# Design review: a minibinder against a cation transporter dimerization domain

The target is a cation transporter dimerization domain-containing protein from Nitrososphaerota incertae sedis, and the sequence may cover just one domain. The site spans a face of β-strands, an adjoining helix and nearby loops.

Target sequence: MSQARKDVPKDSKIYEIASDVPGVMGVHNVSHYTSDQMHYVSLHVMVSREMNLEQAHKISEEIEQKIFATIPDINHVTIHLEPHIAIPTTLKSDYKKTDQKILEILKEYGEIKKIGNIVTLYFDDLLKIDIDCSFDKDLTIESVHDLTSQIEQKIRGQFKNSVITIHPEPF

Starting binder, 83 residues: GLPEEVRRRLARILREIRRDPEEFRRNLPAYAERVGPILAEAIREYLAGRLSIRDFIRVLIAYAARKYGNPEEADEVFEALTQ

Backbone model:
Amino acid sequence: MSQARKDVPKDSKIYEIASDVPGVMGVHNVSHYTSDQMHYVSLHVMVSREMNLEQAHKISEEIEQKIFATIPDINHVTIHLEPHIAIPTTLKSDYKKTDQKILEILKEYGEIKKIGNIVTLYFDDLLKIDIDCSFDKDLTIESVHDLTSQIEQKIRGQFKNSVITIHPEPF
Amino acid sequence: GLPEEVRRRLARILREIRRDPEEFRRNLPAYAERVGPILAEAIREYLAGRLSIRDFIRVLIAYAARKYGNPEEADEVFEALTQ
């Protein structure tokens, strides 16, 4: 018993297939239409802004191949590659825990004479952390660099996907 | 929510952007030297054309909410100020 034309593949399936390909950072604008009994699909796929064209092309090919293999009724796939733009979110439920953990880490370093502003903001799953810290004004730039690098590594140990910037000031 | 002075400053910035976007863009690099890395990066991405003005405003409001106010209200503030 053949089903009459299923002219519209499920967007959620196409989204799922594309999203599972390594290197894909987002999928949107999935659309499909039928013309002359041919099924056409288009989708927008976001990849790293630093990805080169060859890498991006291989991702496109993998997505296309997986769509054809999984949904054989599709006759044509058009993939629009776009650079990923991470959008900030303030709705993460763990912001208070995040801020407190960072403060606890900073307090382990006696070399920090004053802890200034700490600003944390998630861009998707990437946590960006700006910290103002005061150190003894007589420390060398090398010593301050070594200290801030140690602190950054400690914080990254707690927040795997993070970018930390510590702005040192004289105390 | 955001302190009222911060809300007024954000509203003024939005009006300046709507009035003369090119003048706003010309003045923006000077501010990159005076803000933390999160905002500095957003400024650079916007000036490079990789971040839309709408998304830049979203970063600005989210940052202000994290620094000065209740982060859970940033989207509501964004909608109120951009309508």

All structures and binding effects here are predictions from computer-generated interfaces, not measurements. Each candidate is built on and compared with the best design so far, called the reference, which is initially the starting binder. Mutations are always in the binder.

## 1. Asp55→Thr, Lys67→Arg, Pro71→Gln

Model output for these three mutations: severely impaired binding. In the reference, Asp55 and Lys67 on helix 4 rest against target Ile87 and Val119, while Pro71 on helix 5 touches target Thr90 and hydrogen-bonds to it through the backbone. The candidate has no reliable placement, so the responsible mutation is unknown.

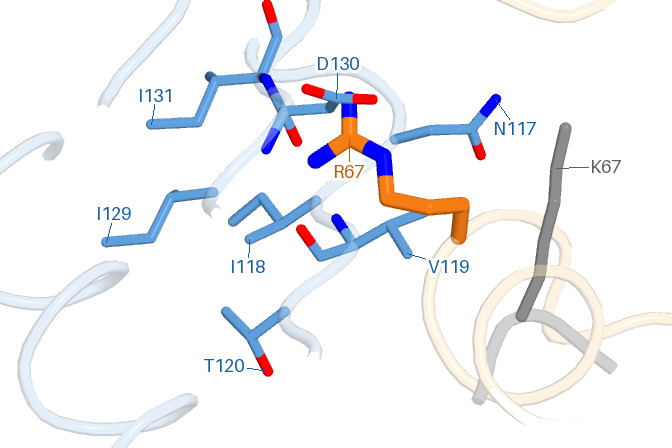
Lys67→Arg overlaid on the reference pose near target Val119, with the old side chain gray, the new one orange and target residues blue. Only one of the repeated predictions is pictured each time, with dashes for its possible hydrogen bonds; the description keeps to bonds found in a majority of the models.

## 2. Leu39→Glu

The computed verdict on Leu39→Glu is strongly detrimental. Leu39, on helix 3, has no lasting target contact, so contacts do not explain why the candidate fails to dock convincingly. A charge here may disturb the binder's own hydrophobic packing.

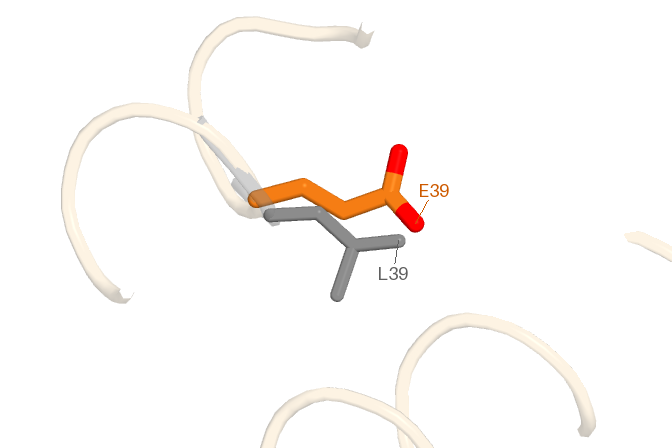
Leu39→Glu, with no target residue near enough to draw.

## 3. Arg66→Trp

After Arg66→Trp, the binder is predicted to bind far more loosely. Arg66, on helix 4, forms a salt bridge with target Asp99, hydrogen-bonds to Thr120, including its backbone, and lies against Tyr95 and Leu121. Tryptophan is bulky and uncharged, which plausibly explains why no dependable pose emerges.

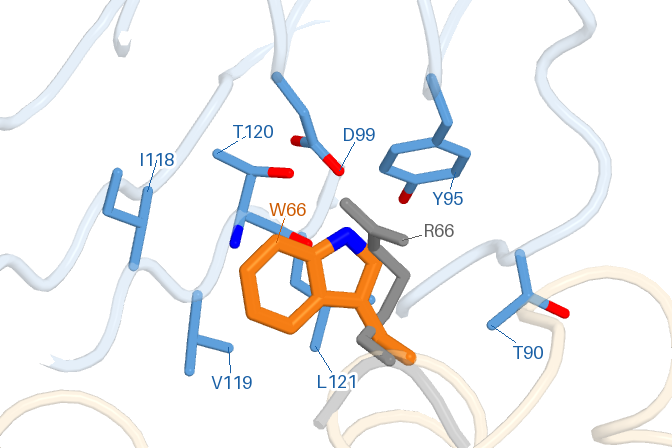
Arg66→Trp overlaid on the reference pose among target Tyr95, Asp99 and Thr120.

## 4. Gly36→Ala, Glu45→Arg, Arg58→Leu

In the modelling, this trio appears to compromise binding badly. Loop residue Gly36 only grazes target Asp130, Glu45 on helix 3 has no steady partner, and Arg58 on helix 4 leans on target Pro88. Arg45 might repel nearby target Arg49, but the uncertain pose leaves that a guess.

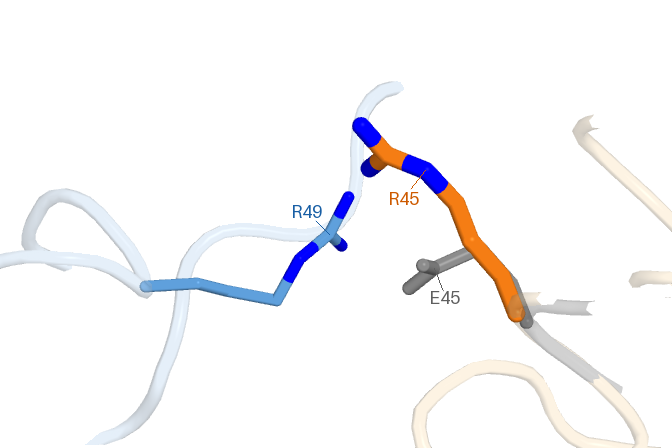
Glu45→Arg overlaid on the reference pose near target Arg49.

## 5. Arg66→Lys

Model output for Arg66→Lys: essentially unaltered binding. Lysine keeps the salt bridge to target Asp99, a hydrogen bond to Thr120 and the packing against Tyr95 and Leu121, though it loses the bond to Thr120's backbone. A long, positively charged side chain seems sufficient. The reference retains arginine.

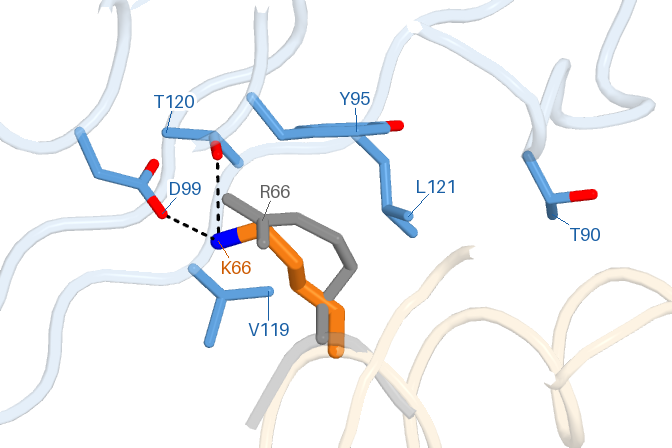
Arg66→Lys beside target Tyr95, Asp99, Thr120 and Leu121.

## 6. Ile38→Glu, Arg66→Thr

This pair is predicted to be highly detrimental. Ile38, on helix 3, nestles against target Leu121, Phe123, Lys128 and Asp130, with a backbone hydrogen bond to Asp130. Glutamate would bring charge to a partly greasy patch beside an acid, while Thr66 cannot replace the salt bridge to target Asp99. Either could explain the unresolved pose.

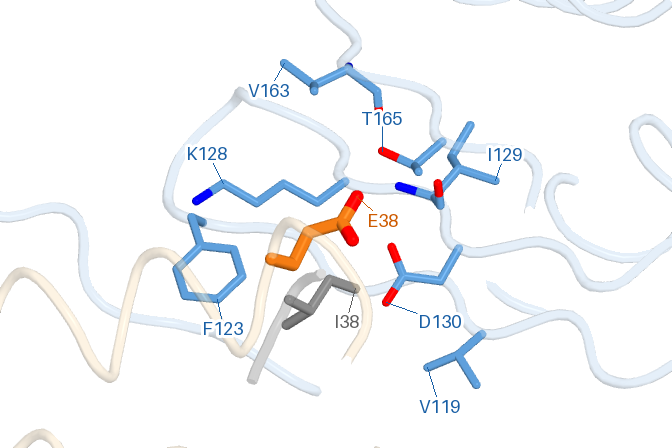
Ile38→Glu overlaid on the reference pose near target Phe123, Lys128 and Asp130.

## 7. Glu41→Leu, Glu45→Met

With both mutations, the binder is expected to bind much more weakly and finds no clear orientation. Glu41, on helix 3, pairs with target Lys128, whereas Glu45 has no regular contact. Losing that salt bridge is the simplest explanation, although neither mutation is tested alone.

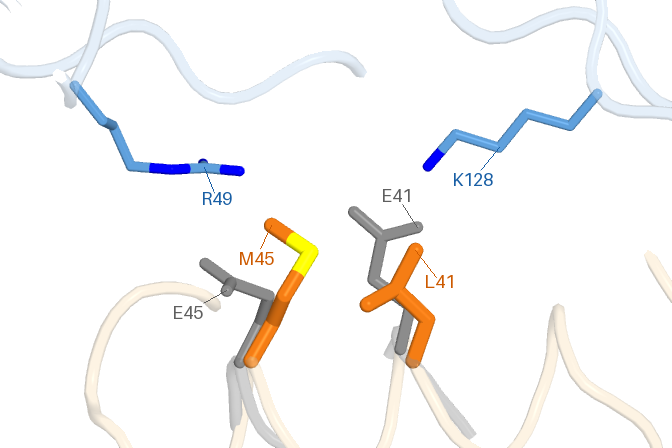
Glu41→Leu and Glu45→Met overlaid on the reference pose near target Lys128 and Arg49.

## 8. Asp55→Val, Tyr63→Trp, Ala74→Tyr

These mutations appear to undermine predicted binding severely. Asp55 and Tyr63 on helix 4 meet target Ile87 and Val119, and Ala74 on helix 5 meets target Thr90. The larger aromatic groups may crowd the interface, but there is no trustworthy pose to check.

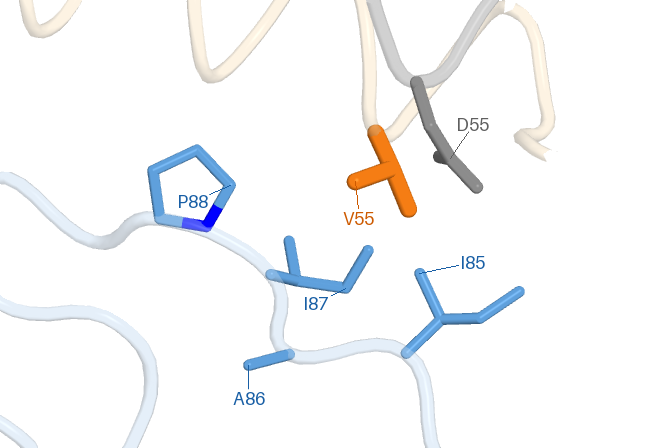
Asp55→Val overlaid on the reference pose near target Ile87 and Pro88.

## 9. Arg66→Val

Model output for Arg66→Val: greatly impaired binding, with no settled placement. Valine's short, nonpolar side chain cannot reproduce arginine's links to target Asp99 and Thr120. Set beside tryptophan and lysine, this suggests that charge and reach matter more than hydrophobic packing alone.

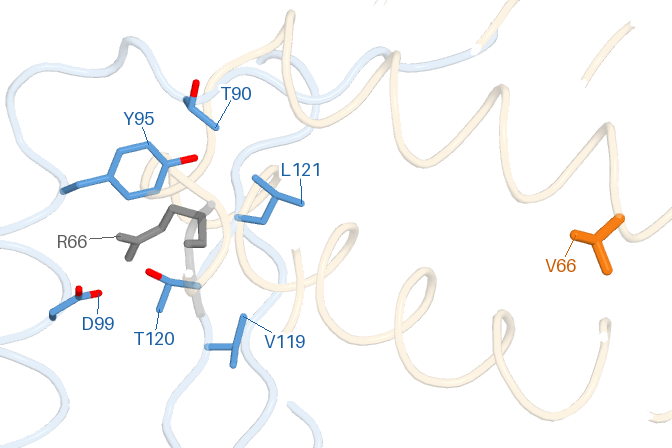
Arg66→Val overlaid on the reference pose near target Tyr95, Asp99 and Thr120.

## 10. Glu41→Tyr, Arg58→Lys

The modelled verdict on this pair is sharply detrimental, and docking is uncertain. Tyr41 lacks the charge that pairs Glu41 with target Lys128. Lys58 keeps its charge but could fit differently against target Pro88. Suspicion again falls on position 41, without isolating it.

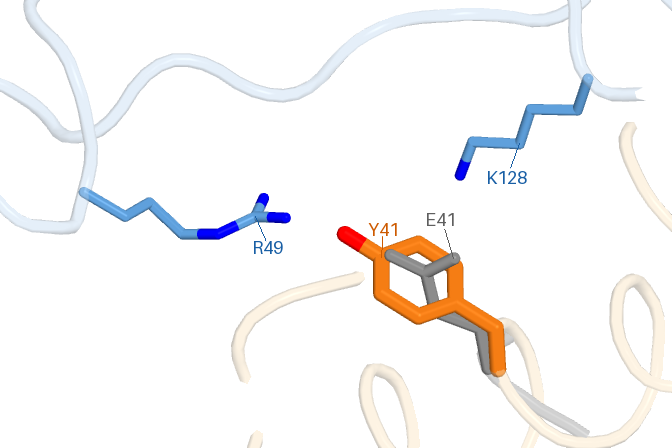
Glu41→Tyr overlaid on the reference pose near target Lys128 and Arg49.

## 11. Asn70→Ala

After Asn70→Ala, the binder is predicted to bind more tightly, and this candidate becomes the reference. Neither residue at this loop position makes steady target contact. Elsewhere, binder Arg66 gains contact with target Thr90, while binder Asp55 leaves target Ile87. The benefit is presumably indirect, perhaps through the loop leading into helix 5.

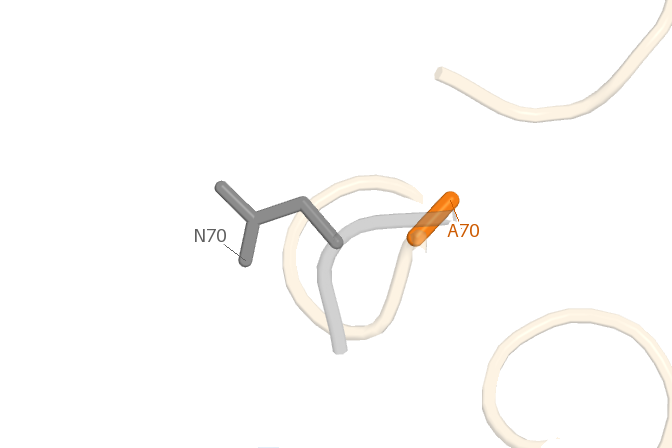
Asn70→Ala, with no target residue close enough to show.

## 12. Ala74→Val

In the predictions, Ala74→Val appears to compromise binding heavily. Valine still touches target Thr90, but binder Ile38 loses target Leu121 and binder Val59 loses target Phe123. Binder Asp55 and Tyr63 pick up target Ile87 and Leu121, evidently without compensating. The branched side chain may nudge the binder off its hydrophobic seat.

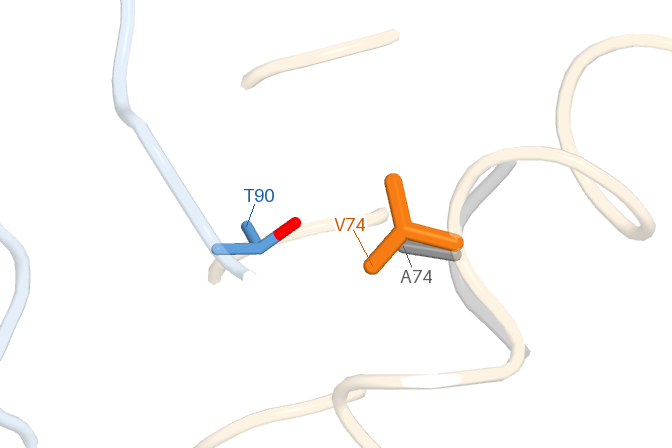
Ala74→Val beside target Thr90, with the reference binder overlaid on the new pose.

## 13. Glu45→Arg, Pro71→Lys, Glu72→Asp

Model output for this combination: drastically impaired binding, without a credible pose. In the reference, Glu45 skims target Arg49, while Pro71 and Glu72 hold helix 5 against target Thr90 and Leu91. Charge repulsion at position 45 and an altered start to helix 5 are both plausible causes.

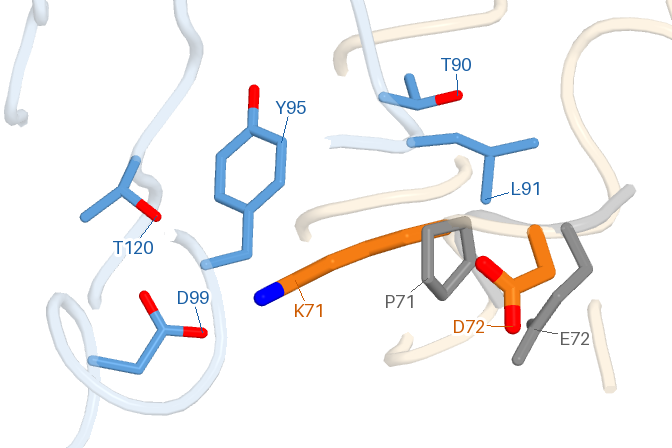
Pro71→Lys and Glu72→Asp overlaid on the reference pose near target Thr90 and Leu91.

## 14. Ile38→Leu, Glu41→Tyr, Arg50→Ser

The computed verdict on these mutations is strongly detrimental. Ser50 removes a positive loop charge near target Arg49, which might be expected to help. However, Leu38 reshapes the side chain facing target Leu121 and Phe123, and Tyr41 forfeits the salt bridge to target Lys128. The pose is too uncertain to separate these effects.

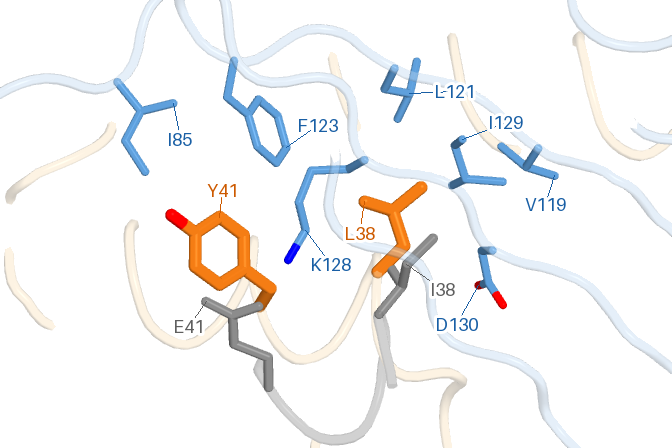
Ile38→Leu and Glu41→Tyr near target Leu121, Phe123, Lys128 and Asp130.

## 15. Pro37→Ala, Glu41→Asp, Glu45→Asp

With these three mutations, the binder is predicted to bind more tightly, and all carry into the new reference. Loop residue Ala37 keeps proline's contact with target Thr165 and trades packing on Asp130 for a backbone hydrogen bond, plausibly using the amide hydrogen that proline lacks. Asp41 preserves the salt bridge to target Lys128, and Asp45 now meets target Ile85.

Binder Ala48 also gains a backbone hydrogen bond to target His28, and binder Arg50 leaves target Arg49 for His28 and Ile85, though binder Ile38 loses target Phe123. No single mutation can claim the gain.

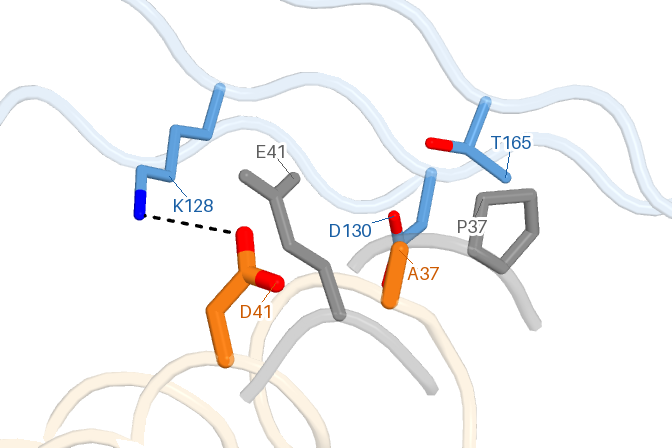
Pro37→Ala and Glu41→Asp beside target Lys128, Asp130 and Thr165.

## 16. Ala48→Arg, Tyr63→Ile, Arg66→His

This set appears to reduce predicted binding steeply, leaving no convincing complex. Arg48 adds bulk where helix 3 meets target His28, and Ile63 removes the ring lying on target Val119. Histidine, shorter than arginine and mostly neutral, probably cannot sustain the salt bridge to target Asp99. That fits the earlier results at position 66, though the other mutations may contribute.

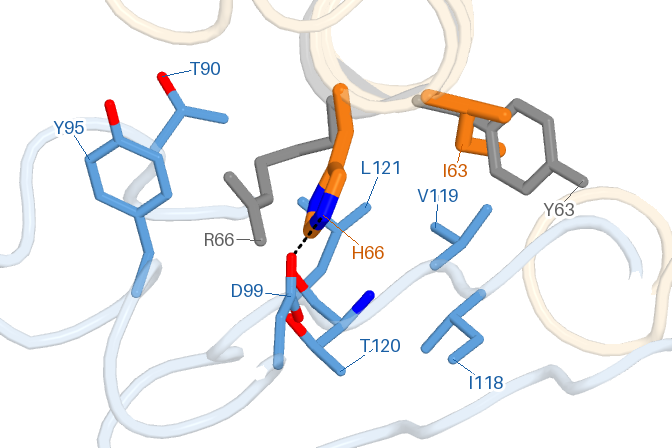
Arg66→His and Tyr63→Ile near target Asp99, Val119 and Thr120.

## 17. Ala37→Gly, Val59→Ile

Model output for this pair: improved binding, and both mutations join the reference. Ile59, on helix 4, retains valine's contacts with target Pro88 and Phe123 and may fill that hydrophobic space better. Gly37 only brushes target Asp130 and Thr165, so alanine's hydrogen bond seems dispensable. Binder Pro71 also gains target Leu91. The individual contributions remain unresolved.

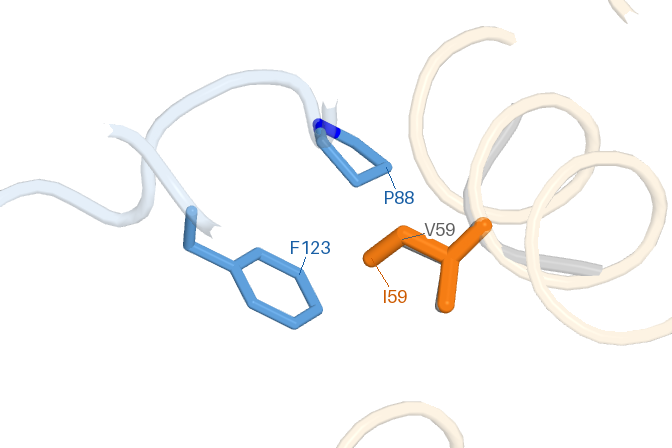
Val59→Ile against target Pro88 and Phe123.

## 18. Tyr63→Leu

The predicted verdict on Tyr63→Leu is detrimental. Tyrosine lies against target Val119, whereas leucine makes only glancing contact with Val119 and Leu121. Binder Ile38 regains target Phe123, but that apparently does not offset the lost packing, and Tyr63 stays.

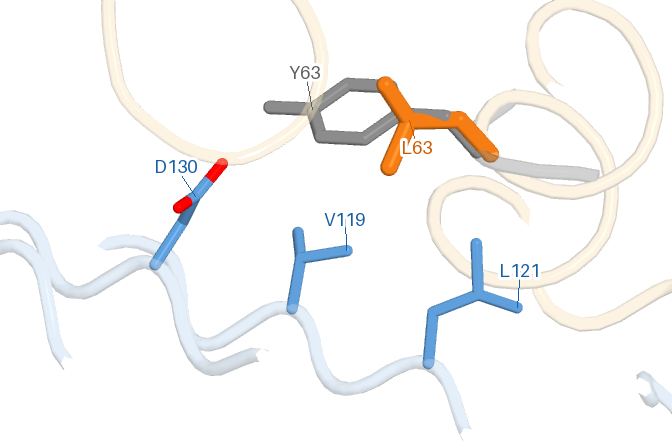
Tyr63→Leu near target Val119, Leu121 and Asp130.

## What this target wants

The best design is candidate 17, carrying Pro37→Gly, Glu41→Asp, Glu45→Asp, Val59→Ile and Asn70→Ala. It is predicted to bind far better than the starting binder, with a confidently modelled interface.

Final sequence: GLPEEVRRRLARILREIRRDPEEFRRNLPAYAERVGGILADAIRDYLAGRLSIRDFIRILIAYAARKYGAPEEADEVFEALTQ

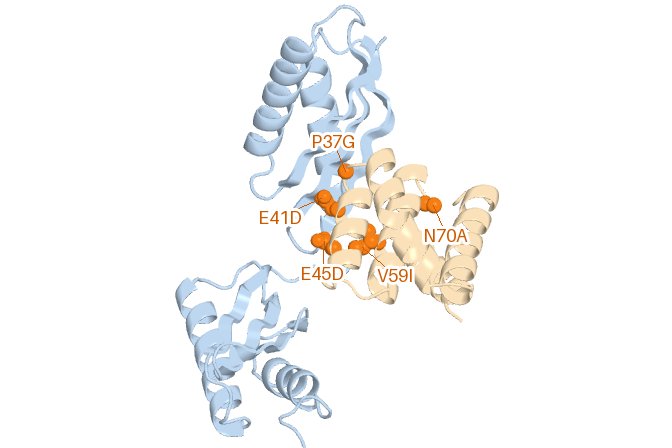
The final complex, with the target pale blue, the binder pale orange and side chains that differ from the start shown as orange spheres.

The predictions favor a long, positive side chain at binder position 66, arginine or lysine, reaching target Asp99 and Thr120. They also favor an acid at 41 facing target Lys128, although that evidence comes entirely from combined mutations.

Between these charge pairs, the preferred surface is hydrophobic: binder Ile38 and Ala62 against target Leu121, Ile59 against Pro88 and Phe123, and the ring of Tyr63 on Val119. At one edge, binder Pro71, Glu72 and a small Ala74 meet target Thr90 and Leu91. At the other, binder Asp45, Ala48 and Arg50 engage the patch around target His28 and Ile85. Alanine is favored over asparagine at 70, despite making no steady contact.

The mutations that the predictions most clearly argue against are tryptophan or valine at 66, valine at 74, glutamate at 39 and, less severely, leucine at 63. Replacing Ile38 or Pro71, removing the charge at 41 and placing arginine at 45 also look risky, but none is tested in isolation.